Nanobody design against a Marinilabiliaceae Hpt domain

The target is an Hpt (histidine phosphotransfer) domain protein from Marinilabiliaceae, and the sequence may be one domain of a larger protein.

Target sequence: MIEKIKKGFINDTLNDLKTIENDLNADMANNAPEGVVEKVFMTVHKIKGTAPMVGIEGLDDIAVKMERVYNAIRNGNLSLSEEIVSNTMKLIPALKAELSNIQQNNLDSEDVNKSLRFFESLI

Starting nanobody (VHH) sequence: DVQLVESGGGLVQPGGSLRLSCAASESILSGWILAWYRQGPGEQRELVAVILWDGNTEYADSVKGRFTISRDNAKNMVYLLMSNLRPEDTAVYYCNRLNGGPWGQGTQVTVSS

Co-folded model of the target and the binder:
């Protein structure tokens, strides 16, 4: 039962992240598709709440920081900006790599860390 | 932490039905996995039913076709509808997040003629 649930969570979440990438890749901080902020929030909220339940680690720091920022945006306390979109697009591959349990040498850990510091600075 | 309180257990005849309820102290987030477990006399606690983040369900083979898990996020409730009950379904039933804790007191279900 739990292994089936884990595989389903991974596949469902990878699909959500691909959808988010497609929506944000349209150069659309000021013209972002309606609902993309909610989609990002709900996706990282699910990661934060569910990944530990199925034994997936390494996602917490990214998910928490993205969740805080996107919650502020969805509540009207922060505006979506090109800088937020750019840094979101740098963090998504790190989430995908951890979900896939694939050792990806093409991820720049310093670039990931810069984006995490950026999100941390906004709150 | 979310606190979960089970209710709705009781004594029922074989072939009978019960609906268990689980009340959450805080809003149940739609992104969470919620579950019913049971522990029979002298047995380990076993996972019985799961409702996923997307509303899909999974069941232990022993209860498939007889038990239905559901959730009502607006009421902060999780339910277990048990039908065609058998003596081997006798247990304390618990609700929780999948692999979560701490455990509540549970609700006793006794199936006996």
């Amino acid at each position: 039962m739990i292994e089936k649930i884990k595989k389903g969570f991974i596949n469902d979440t990878l699909n959500d992240l691909k959808t988010i990438e497609n929506d944000l890749n349209a150069d659309m901080a000021n013209n972002a598709p309606e609902g993309v902020v909610e989609k990002v929030f709900m996706t990282v909220h699910k990661i934060k709440g569910t990944a530990p339940m199925v034994g997936i680690e390494g996602l917490d720091d990214i998910a928490v920081k993205m969740e805080r920022v996107y919650n502020a945006i969805r509540n009207g306390n922060l505006s979506l900006s090109e800088e937020i979109v750019s840094n979101t697009m740098k963090l998504i591959p790190a989430l995908k790599a951890e979900l896939s349990n694939i050792q990806q040498n093409n991820l720049d850990s310093e670039d990931v860390n810069k984006s995490l510091r950026f999100f941390e600075s906004l709150i | 932490d979310v606190q979960l309180v089970e209710s709705g257990g009781g004594l029922v005849q074989p072939g009978g039905s019960l609906r268990l309820s689980c009340a959450a102290s805080e809003s149940i987030l739609s992104g969470w996995i919620l579950a019913w477990y049971r522990q029979g006399p002298g047995e380990q606690r076993e996972l019985v039913a799961v409702i996923l983040w997307d509303g899909n369900t999974e069941y232990a083979d022993s209860v498939k076709g007889r038990f239905t898990i559901s959730r009502d996020n607006a009421k902060n409730m999780v339910y277990l509808l048990m039908s065609n009950l058998r003596p081997e379904d006798t247990a304390v039933y618990y609700c929780n997040r999948l692999n979560g804790g701490p455990w509540g007191q549970g609700t006793q279900v006794t199936v006996s003629s």

The site comprises the target's N-terminal Met1 and Ile2, a helical stretch from Glu3 to Thr13, and another from Met42 to Val54. Numbering is sequential along each chain and follows no antibody scheme. All structures and binding effects here are model predictions and should not be taken as experimental findings. Each step adds mutations to the working design, the best so far. Throughout, mutated positions belong to the binder and the residues they contact belong to the target.

The first step combines G31F in CDR1 with R97K in CDR3. Gly31 makes a backbone hydrogen bond to Thr50, and Arg97 rests on Met53. Against this target, the variant is predicted to be a better binder than the starting design, and both mutations are carried forward. Phe31 keeps the hydrogen bond and adds packing on His45 and Lys46, which binder Trp53 lets go of. Lys97 still meets Met53. The ring plausibly covers surface that glycine cannot, though neither mutation is tested alone.

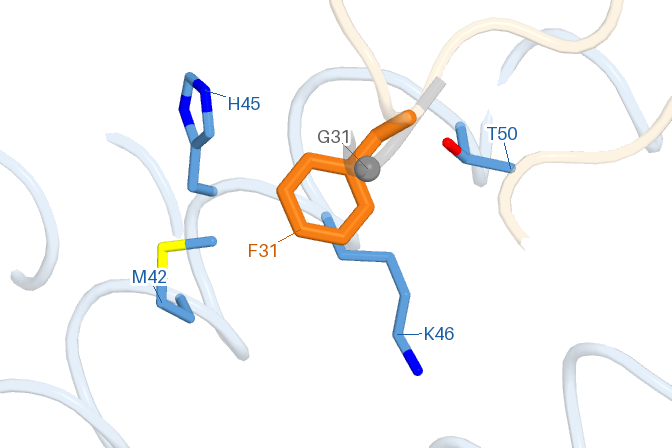
G31F near target Met42, His45, Lys46 and Thr50, with the old side chain gray, the new one orange and target residues blue. Dashes in these pictures mark polar contacts in a single prediction; only those that persist from model to model count as bonds in the text.

Next come I33V in CDR1 and D54N in CDR2. Ile33 lies against Thr50 and Met53. Asp54 has no stable contact, although it sat near Asp12 in the starting design. With these in the sequence, predicted affinity is higher, and both are kept. Val33 retains only Met53, Asn54 grazes Asp12, and binder Trp53 and Leu98 reach Ile5. Removing a negative charge near Asp12 may ease repulsion, and the smaller valine may let its neighbors settle closer.

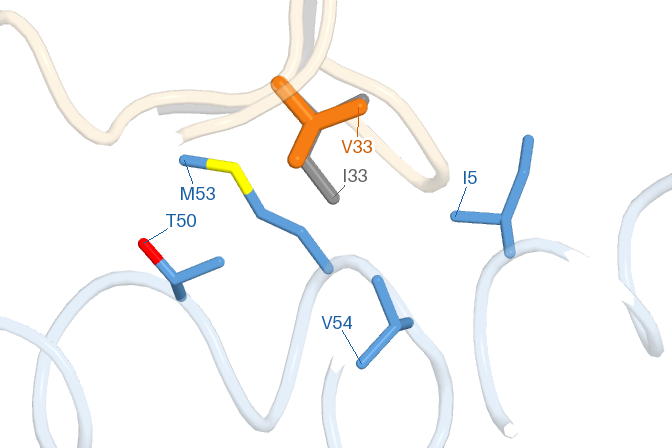
I33V with target Ile5, Thr50, Met53 and Val54.

W53Y and N56L both alter CDR2. Trp53 covers Ile5, Gly8 and Phe9 and hydrogen-bonds to Asp12, while Asn56 has no regular partner. The model estimates that the pair boosts binding, so it joins the working design. Tyr53 keeps Phe9 and the Asp12 bond and picks up Lys46 and Thr50, and Leu56 settles on Lys4 and Ile5. Binder Leu52 gains Phe9, while Glu58 trades its Lys4 salt bridge for contact with Ile2 and a hydrogen bond to the Glu3 backbone. Tyrosine seems to bridge the two helical stretches while leucine adds nonpolar cover on the first.

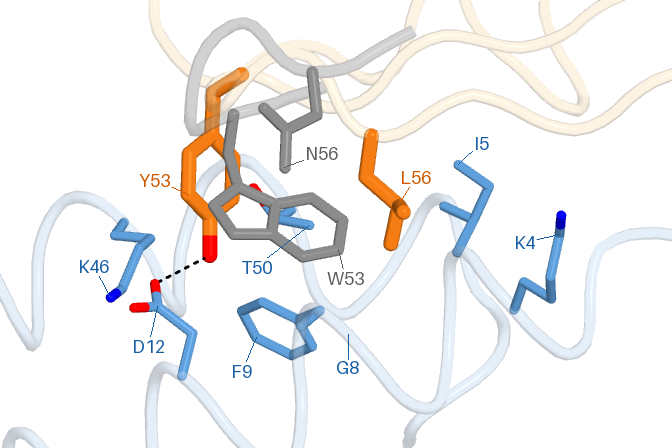
W53Y and N56L with target Lys4, Ile5, Gly8, Phe9, Asp12, Lys46 and Thr50.

V33I and K97R restore starting residues at two positions that both contact Met53. The variant is predicted to be a worse binder than the working design, which stays as it is. Ile33 reaches Ile5 and Thr50 as well as Met53, and Arg97 keeps Met53. The contacts do not explain the loss, but the result agrees with the earlier steps that introduced valine and lysine.

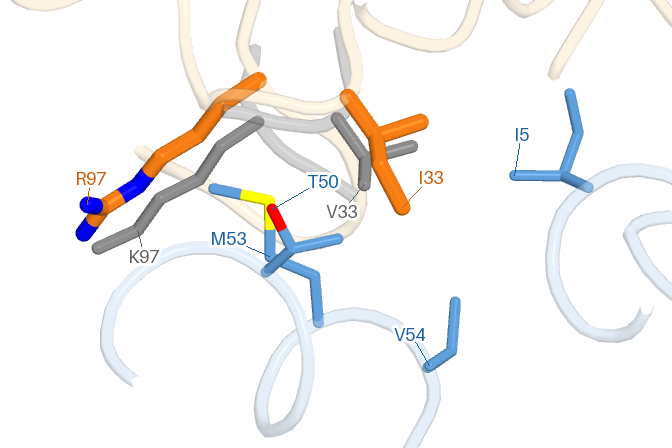
V33I and K97R with target Ile5, Thr50, Met53 and Val54.

The following step pairs L52S in CDR2 with G100S in CDR3. Leu52 sits on Ile5 and Phe9, and Gly100 has no lasting contact. Once the serines are in place, expected affinity is lower, and they are dropped. Ser52 holds Ile5 but loses Phe9, and Ser100 finds no partner. A small polar residue probably covers this hydrophobic patch poorly, though losing glycine's flexibility could also matter.

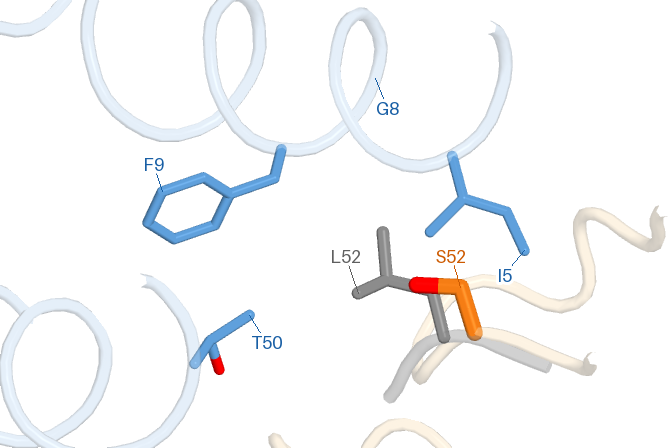
L52S with target Ile5, Gly8, Phe9 and Thr50.

G100S is then combined with Y59K in CDR2, where Tyr59 only brushes Met1. The model estimates that binding is greatly diminished, and the pair is discarded. It cannot place the variant on the target with confidence, so there are no new contacts to read. Both positions are peripheral, and the old contacts offer no explanation.

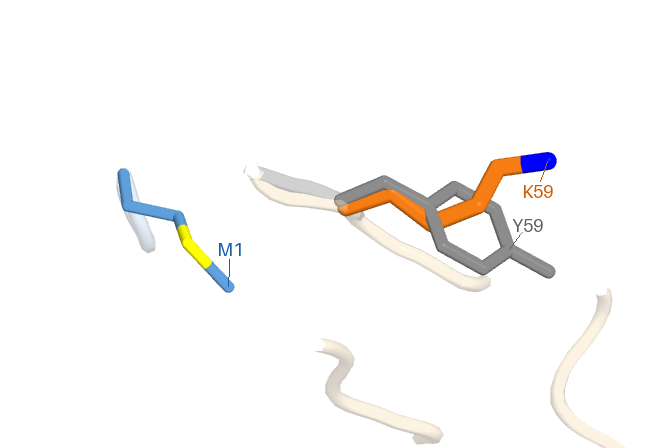
Y59K beside target Met1, with the variant laid onto the earlier design's pose.

L52F and Y53L swap the order of an aliphatic and an aromatic residue. Leu52 contacts Ile5 and Phe9, while Tyr53 lies on Phe9, Lys46 and Thr50 and bonds to Asp12. This variant is predicted to be a far worse binder and is set aside. No reliable pose emerges. Leucine cannot supply the Asp12 hydrogen bond, and phenylalanine may be too bulky at position 52.

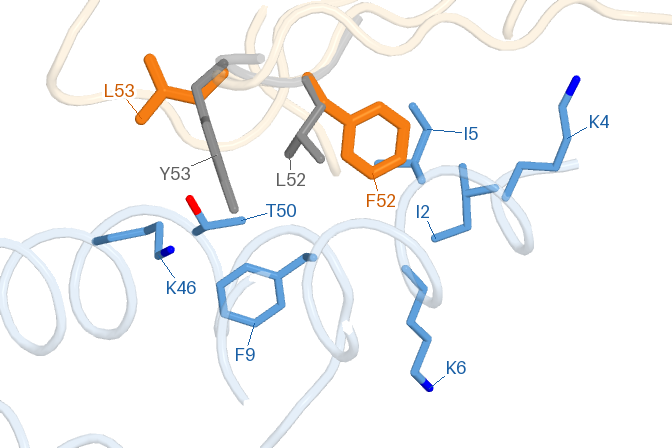
Y53L and L52F, laid onto the earlier design's pose, with target Ile2, Lys4, Ile5, Lys6, Phe9, Lys46 and Thr50.

The next mutations are V50L in CDR2 and L98V in CDR3. Val50 touches Ile5, and Leu98 spans Ile2 and Met53. With both present, predicted affinity is much lower, and neither is kept. Leu50 extends to Met1 and Ile2, but Val98 only skims its partners. Binder Glu58 loses Ile2 and its hydrogen bonds to the Glu3 and Lys4 backbone. Valine is probably too short at 98, and the leucine may disturb how the target's N-terminus sits.

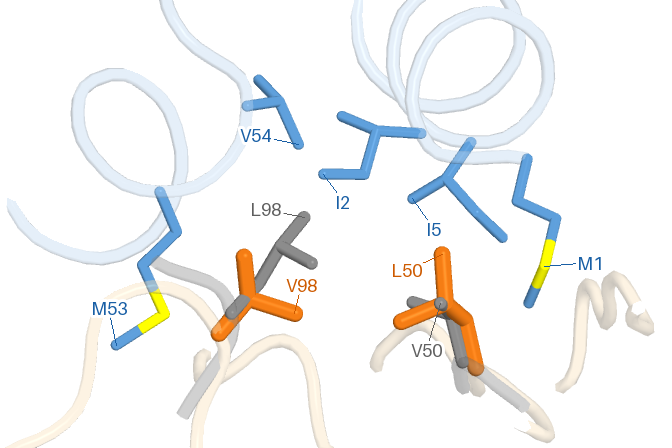
V50L and L98V with target Met1, Ile2, Ile5, Met53 and Val54.

F31L and Y53F change two aromatic residues. In the working design, Phe31 covers Met42, His45 and Lys46, and Tyr53 ties its ring packing to an Asp12 hydrogen bond. The model estimates a sharp fall in binding, so both are rejected. Leu31 keeps His45 and the backbone bond to Thr50 but loses Met42 and Lys46. Phe53 packs as tyrosine does, without bonding to Asp12. The missing hydroxyl and the reduced cover are both plausible causes.

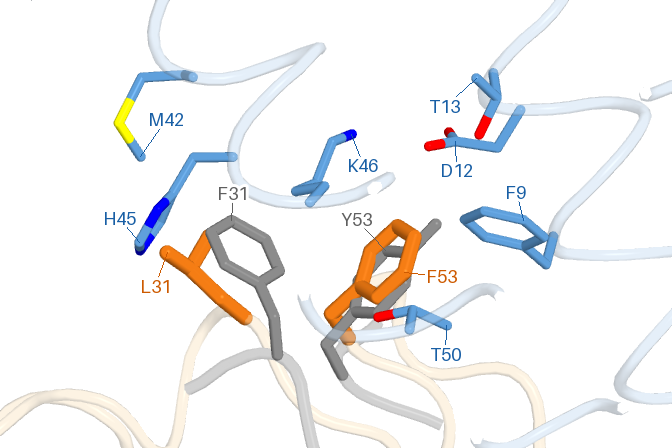
Y53F and F31L with target Phe9, Asp12, Thr13, Met42, His45, Lys46 and Thr50.

Another step joins F31I with N99P in CDR3. Phe31 lies across Met42, His45 and Lys46, and Asn99 hydrogen-bonds to the Met53 backbone. The variant is expected to be a much poorer binder than the working design and is not adopted. Its placement is too uncertain to describe. Isoleucine lacks the ring's breadth, and proline can donate no hydrogen bond and restricts the loop, so either could be responsible.

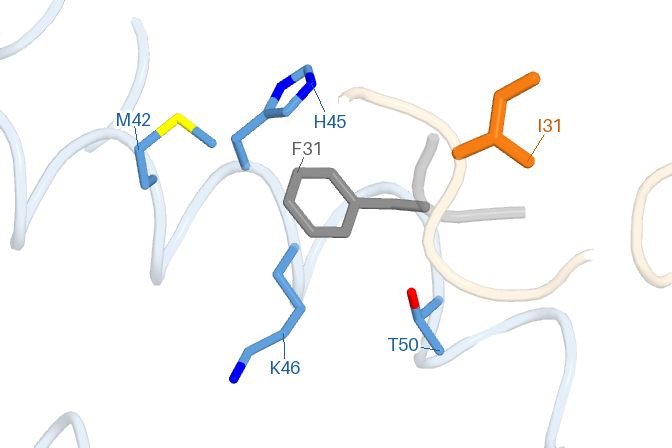
F31I with target Met42, His45, Lys46 and Thr50.

Y53K and Y59F replace two tyrosines, the first engaging Phe9, Asp12, Lys46 and Thr50, the second just reaching Met1. Once they are introduced, computed affinity is far lower, and the working design stands. The model finds no dependable arrangement. Lysine could in principle pair with Asp12, but it gives up the ring and brings positive charge near Lys46, making it the likelier cause.

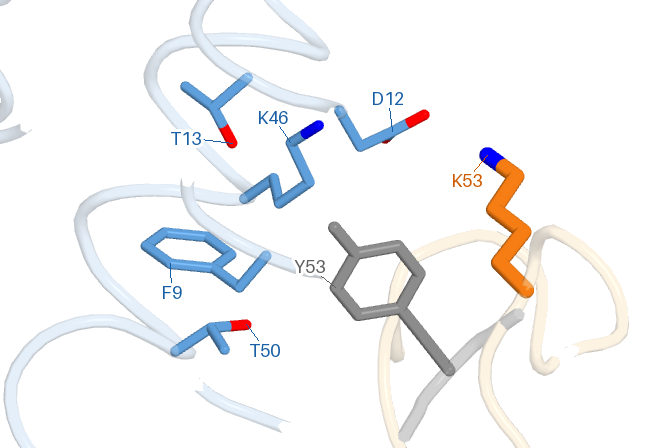
Y53K with target Phe9, Asp12, Thr13, Lys46 and Thr50.

V50I and L56V act on the Ile5 patch, where Val50 meets Ile5 and Leu56 meets both Lys4 and Ile5. The model estimates that they weaken binding severely, and they are left out. The complex cannot be modelled confidently. Valine may be too short to do leucine's job at 56, although this step alone cannot separate the mutations.

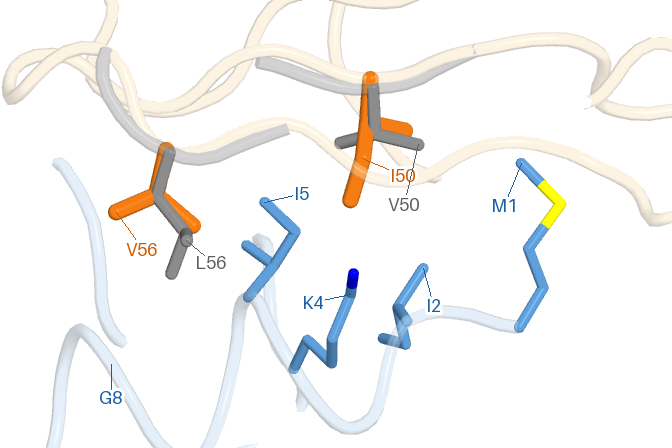
V50I and L56V, laid onto the earlier design's pose, with target Met1, Ile2, Lys4, Ile5 and Gly8.

In CDR2, I51H is paired with Y53F. Ile51 makes only a glancing contact with Ile5, while Tyr53 packs between the helices and bonds to Asp12. The variant is predicted to bind far worse than the working design and is dropped. It has no trustworthy pose. The hydroxyl is again absent, and because position 51 usually faces a nanobody's core, histidine may also unsettle the loop.

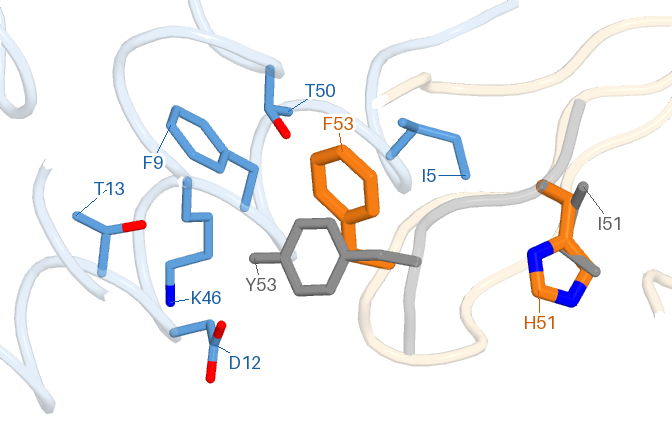
Y53F and I51H, laid onto the earlier design's pose, with target Ile5, Phe9, Asp12, Thr13, Lys46 and Thr50.

V50I is next tried with Y59V. Val50 rests on Ile5, and Tyr59 lightly touches Met1. With this pair, predicted affinity is about unchanged, and the working design is retained. Ile50 adds Met1 and Ile2, and Val59 still grazes Met1. In CDR1, Phe31 loses Met42, His45 and Lys46, while binder Trp32 takes up His45, Lys46 and Gly49, perhaps compensating. Isoleucine can evidently be tolerated at 50, which points toward L56V in the earlier pairing.

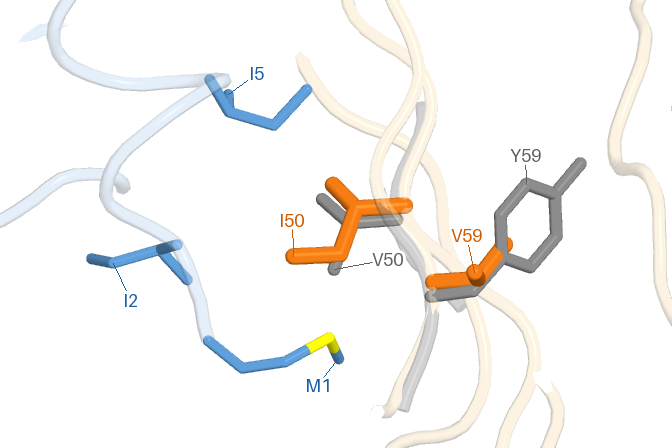
V50I and Y59V with target Met1, Ile2 and Ile5.

V33I is then combined with L56S. Val33 contacts Met53, and Leu56 covers Lys4 and Ile5. The model estimates a large loss of binding, and neither is carried forward. Ile33 adds Thr50, but Ser56 makes no sustained contact. Binder Leu52 loses Phe9, and Glu58 gives up Ile2 and the Glu3 backbone while regaining its Lys4 salt bridge. This reverses several changes that arrived with Leu56, suggesting that the leucine helps organize CDR2.

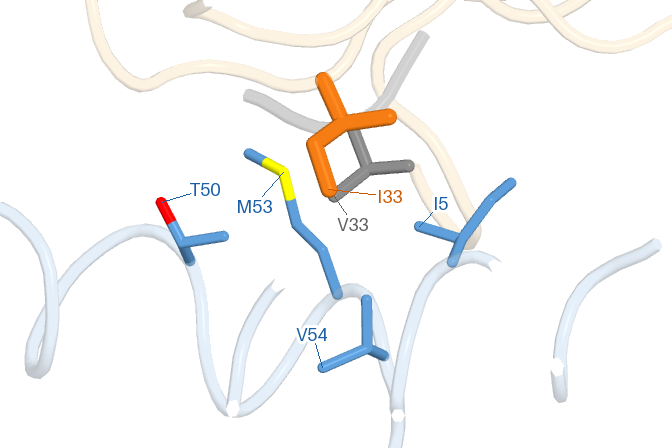
V33I with target Ile5, Thr50, Met53 and Val54.

F31S and Y53K substitute polar residues for the ring on Met42, His45 and Lys46 and the ring on Phe9, Lys46 and Thr50. The variant is predicted to be a far weaker binder and is discarded. The model cannot settle on a binding mode, probably because so much aromatic packing is removed at once.

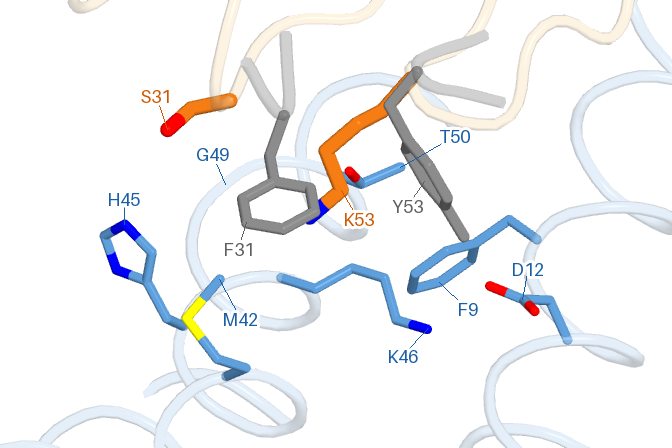
Y53K and F31S, laid onto the earlier design's pose, with target Phe9, Asp12, Met42, His45, Lys46, Gly49 and Thr50.

E58L and Y59D alter neighbors in CDR2. Glu58 lies against Met1, Ile2, Lys4 and Ile5 and hydrogen-bonds to the backbone of Glu3, Lys4 and Ile5, while Tyr59 brushes Met1. Once these are in the sequence, expected affinity is much lower, and both are rejected. No credible pose results. The Glu58 carboxylate probably caps the exposed backbone amides at the start of the helix, which a leucine side chain cannot do. Asp59 may also contribute.

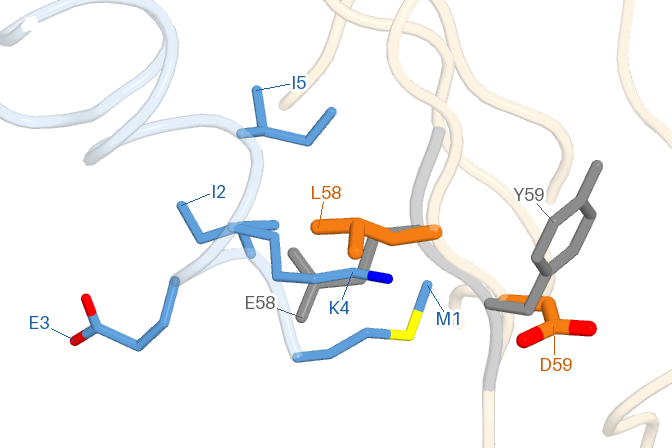
E58L and Y59D, laid onto the earlier design's pose, with target Met1, Ile2, Glu3, Lys4 and Ile5.

The best design overall comes from the third step and carries G31F, I33V, W53Y, D54N, N56L and R97K. It is predicted to bind far better than the start, although confidence in its interface is only moderate.

Final sequence: DVQLVESGGGLVQPGGSLRLSCAASESILSFWVLAWYRQGPGEQRELVAVILYNGLTEYADSVKGRFTISRDNAKNMVYLLMSNLRPEDTAVYYCNKLNGGPWGQGTQVTVSS

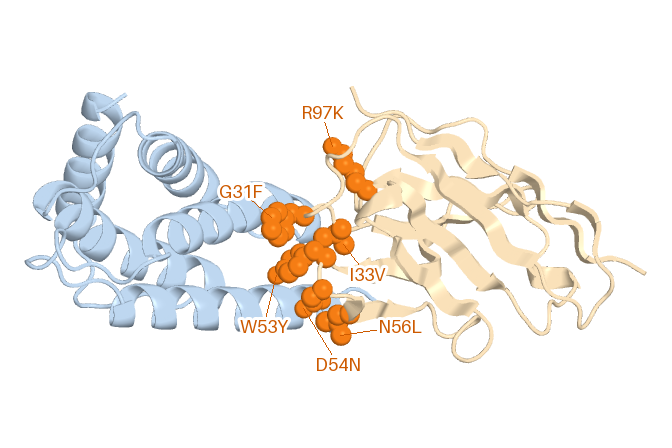
The final complex, with the target pale blue, the binder pale orange and side chains that differ from the start as orange spheres.

The predictions favor a binder that covers both helical stretches with nonpolar side chains and secures them with well-placed hydrogen bonds. Because mutations were always paired, preferences at single positions remain inferences. Tyrosine is favored at binder position 53, with its ring on target Phe9, Lys46 and Thr50 and its hydroxyl available to Asp12. Phenylalanine is favored at 31, over Met42, His45 and Lys46. Target Ile5 and its neighbors suit leucines at 52 and 56, with valine or possibly isoleucine at 50. Glu58 supplies acceptors for the N-terminal backbone, which appear more useful than a salt bridge to Lys4. Around target Met53, the favored set is Trp32, Val33, Lys97, Leu98 and the hydrogen-bonding Asn99.

The predictions argue against losing the ring at 31 or the hydroxyl at 53, shortening the leucines at 52, 56 or 98, and placing proline at 99 or a nonpolar residue at 58. A negative charge at 54, near target Asp12, is probably best avoided too. Extra contacts alone are a poor guide, since the larger side chains tried at 33 and 50 touch more of the target without any predicted gain for their variants.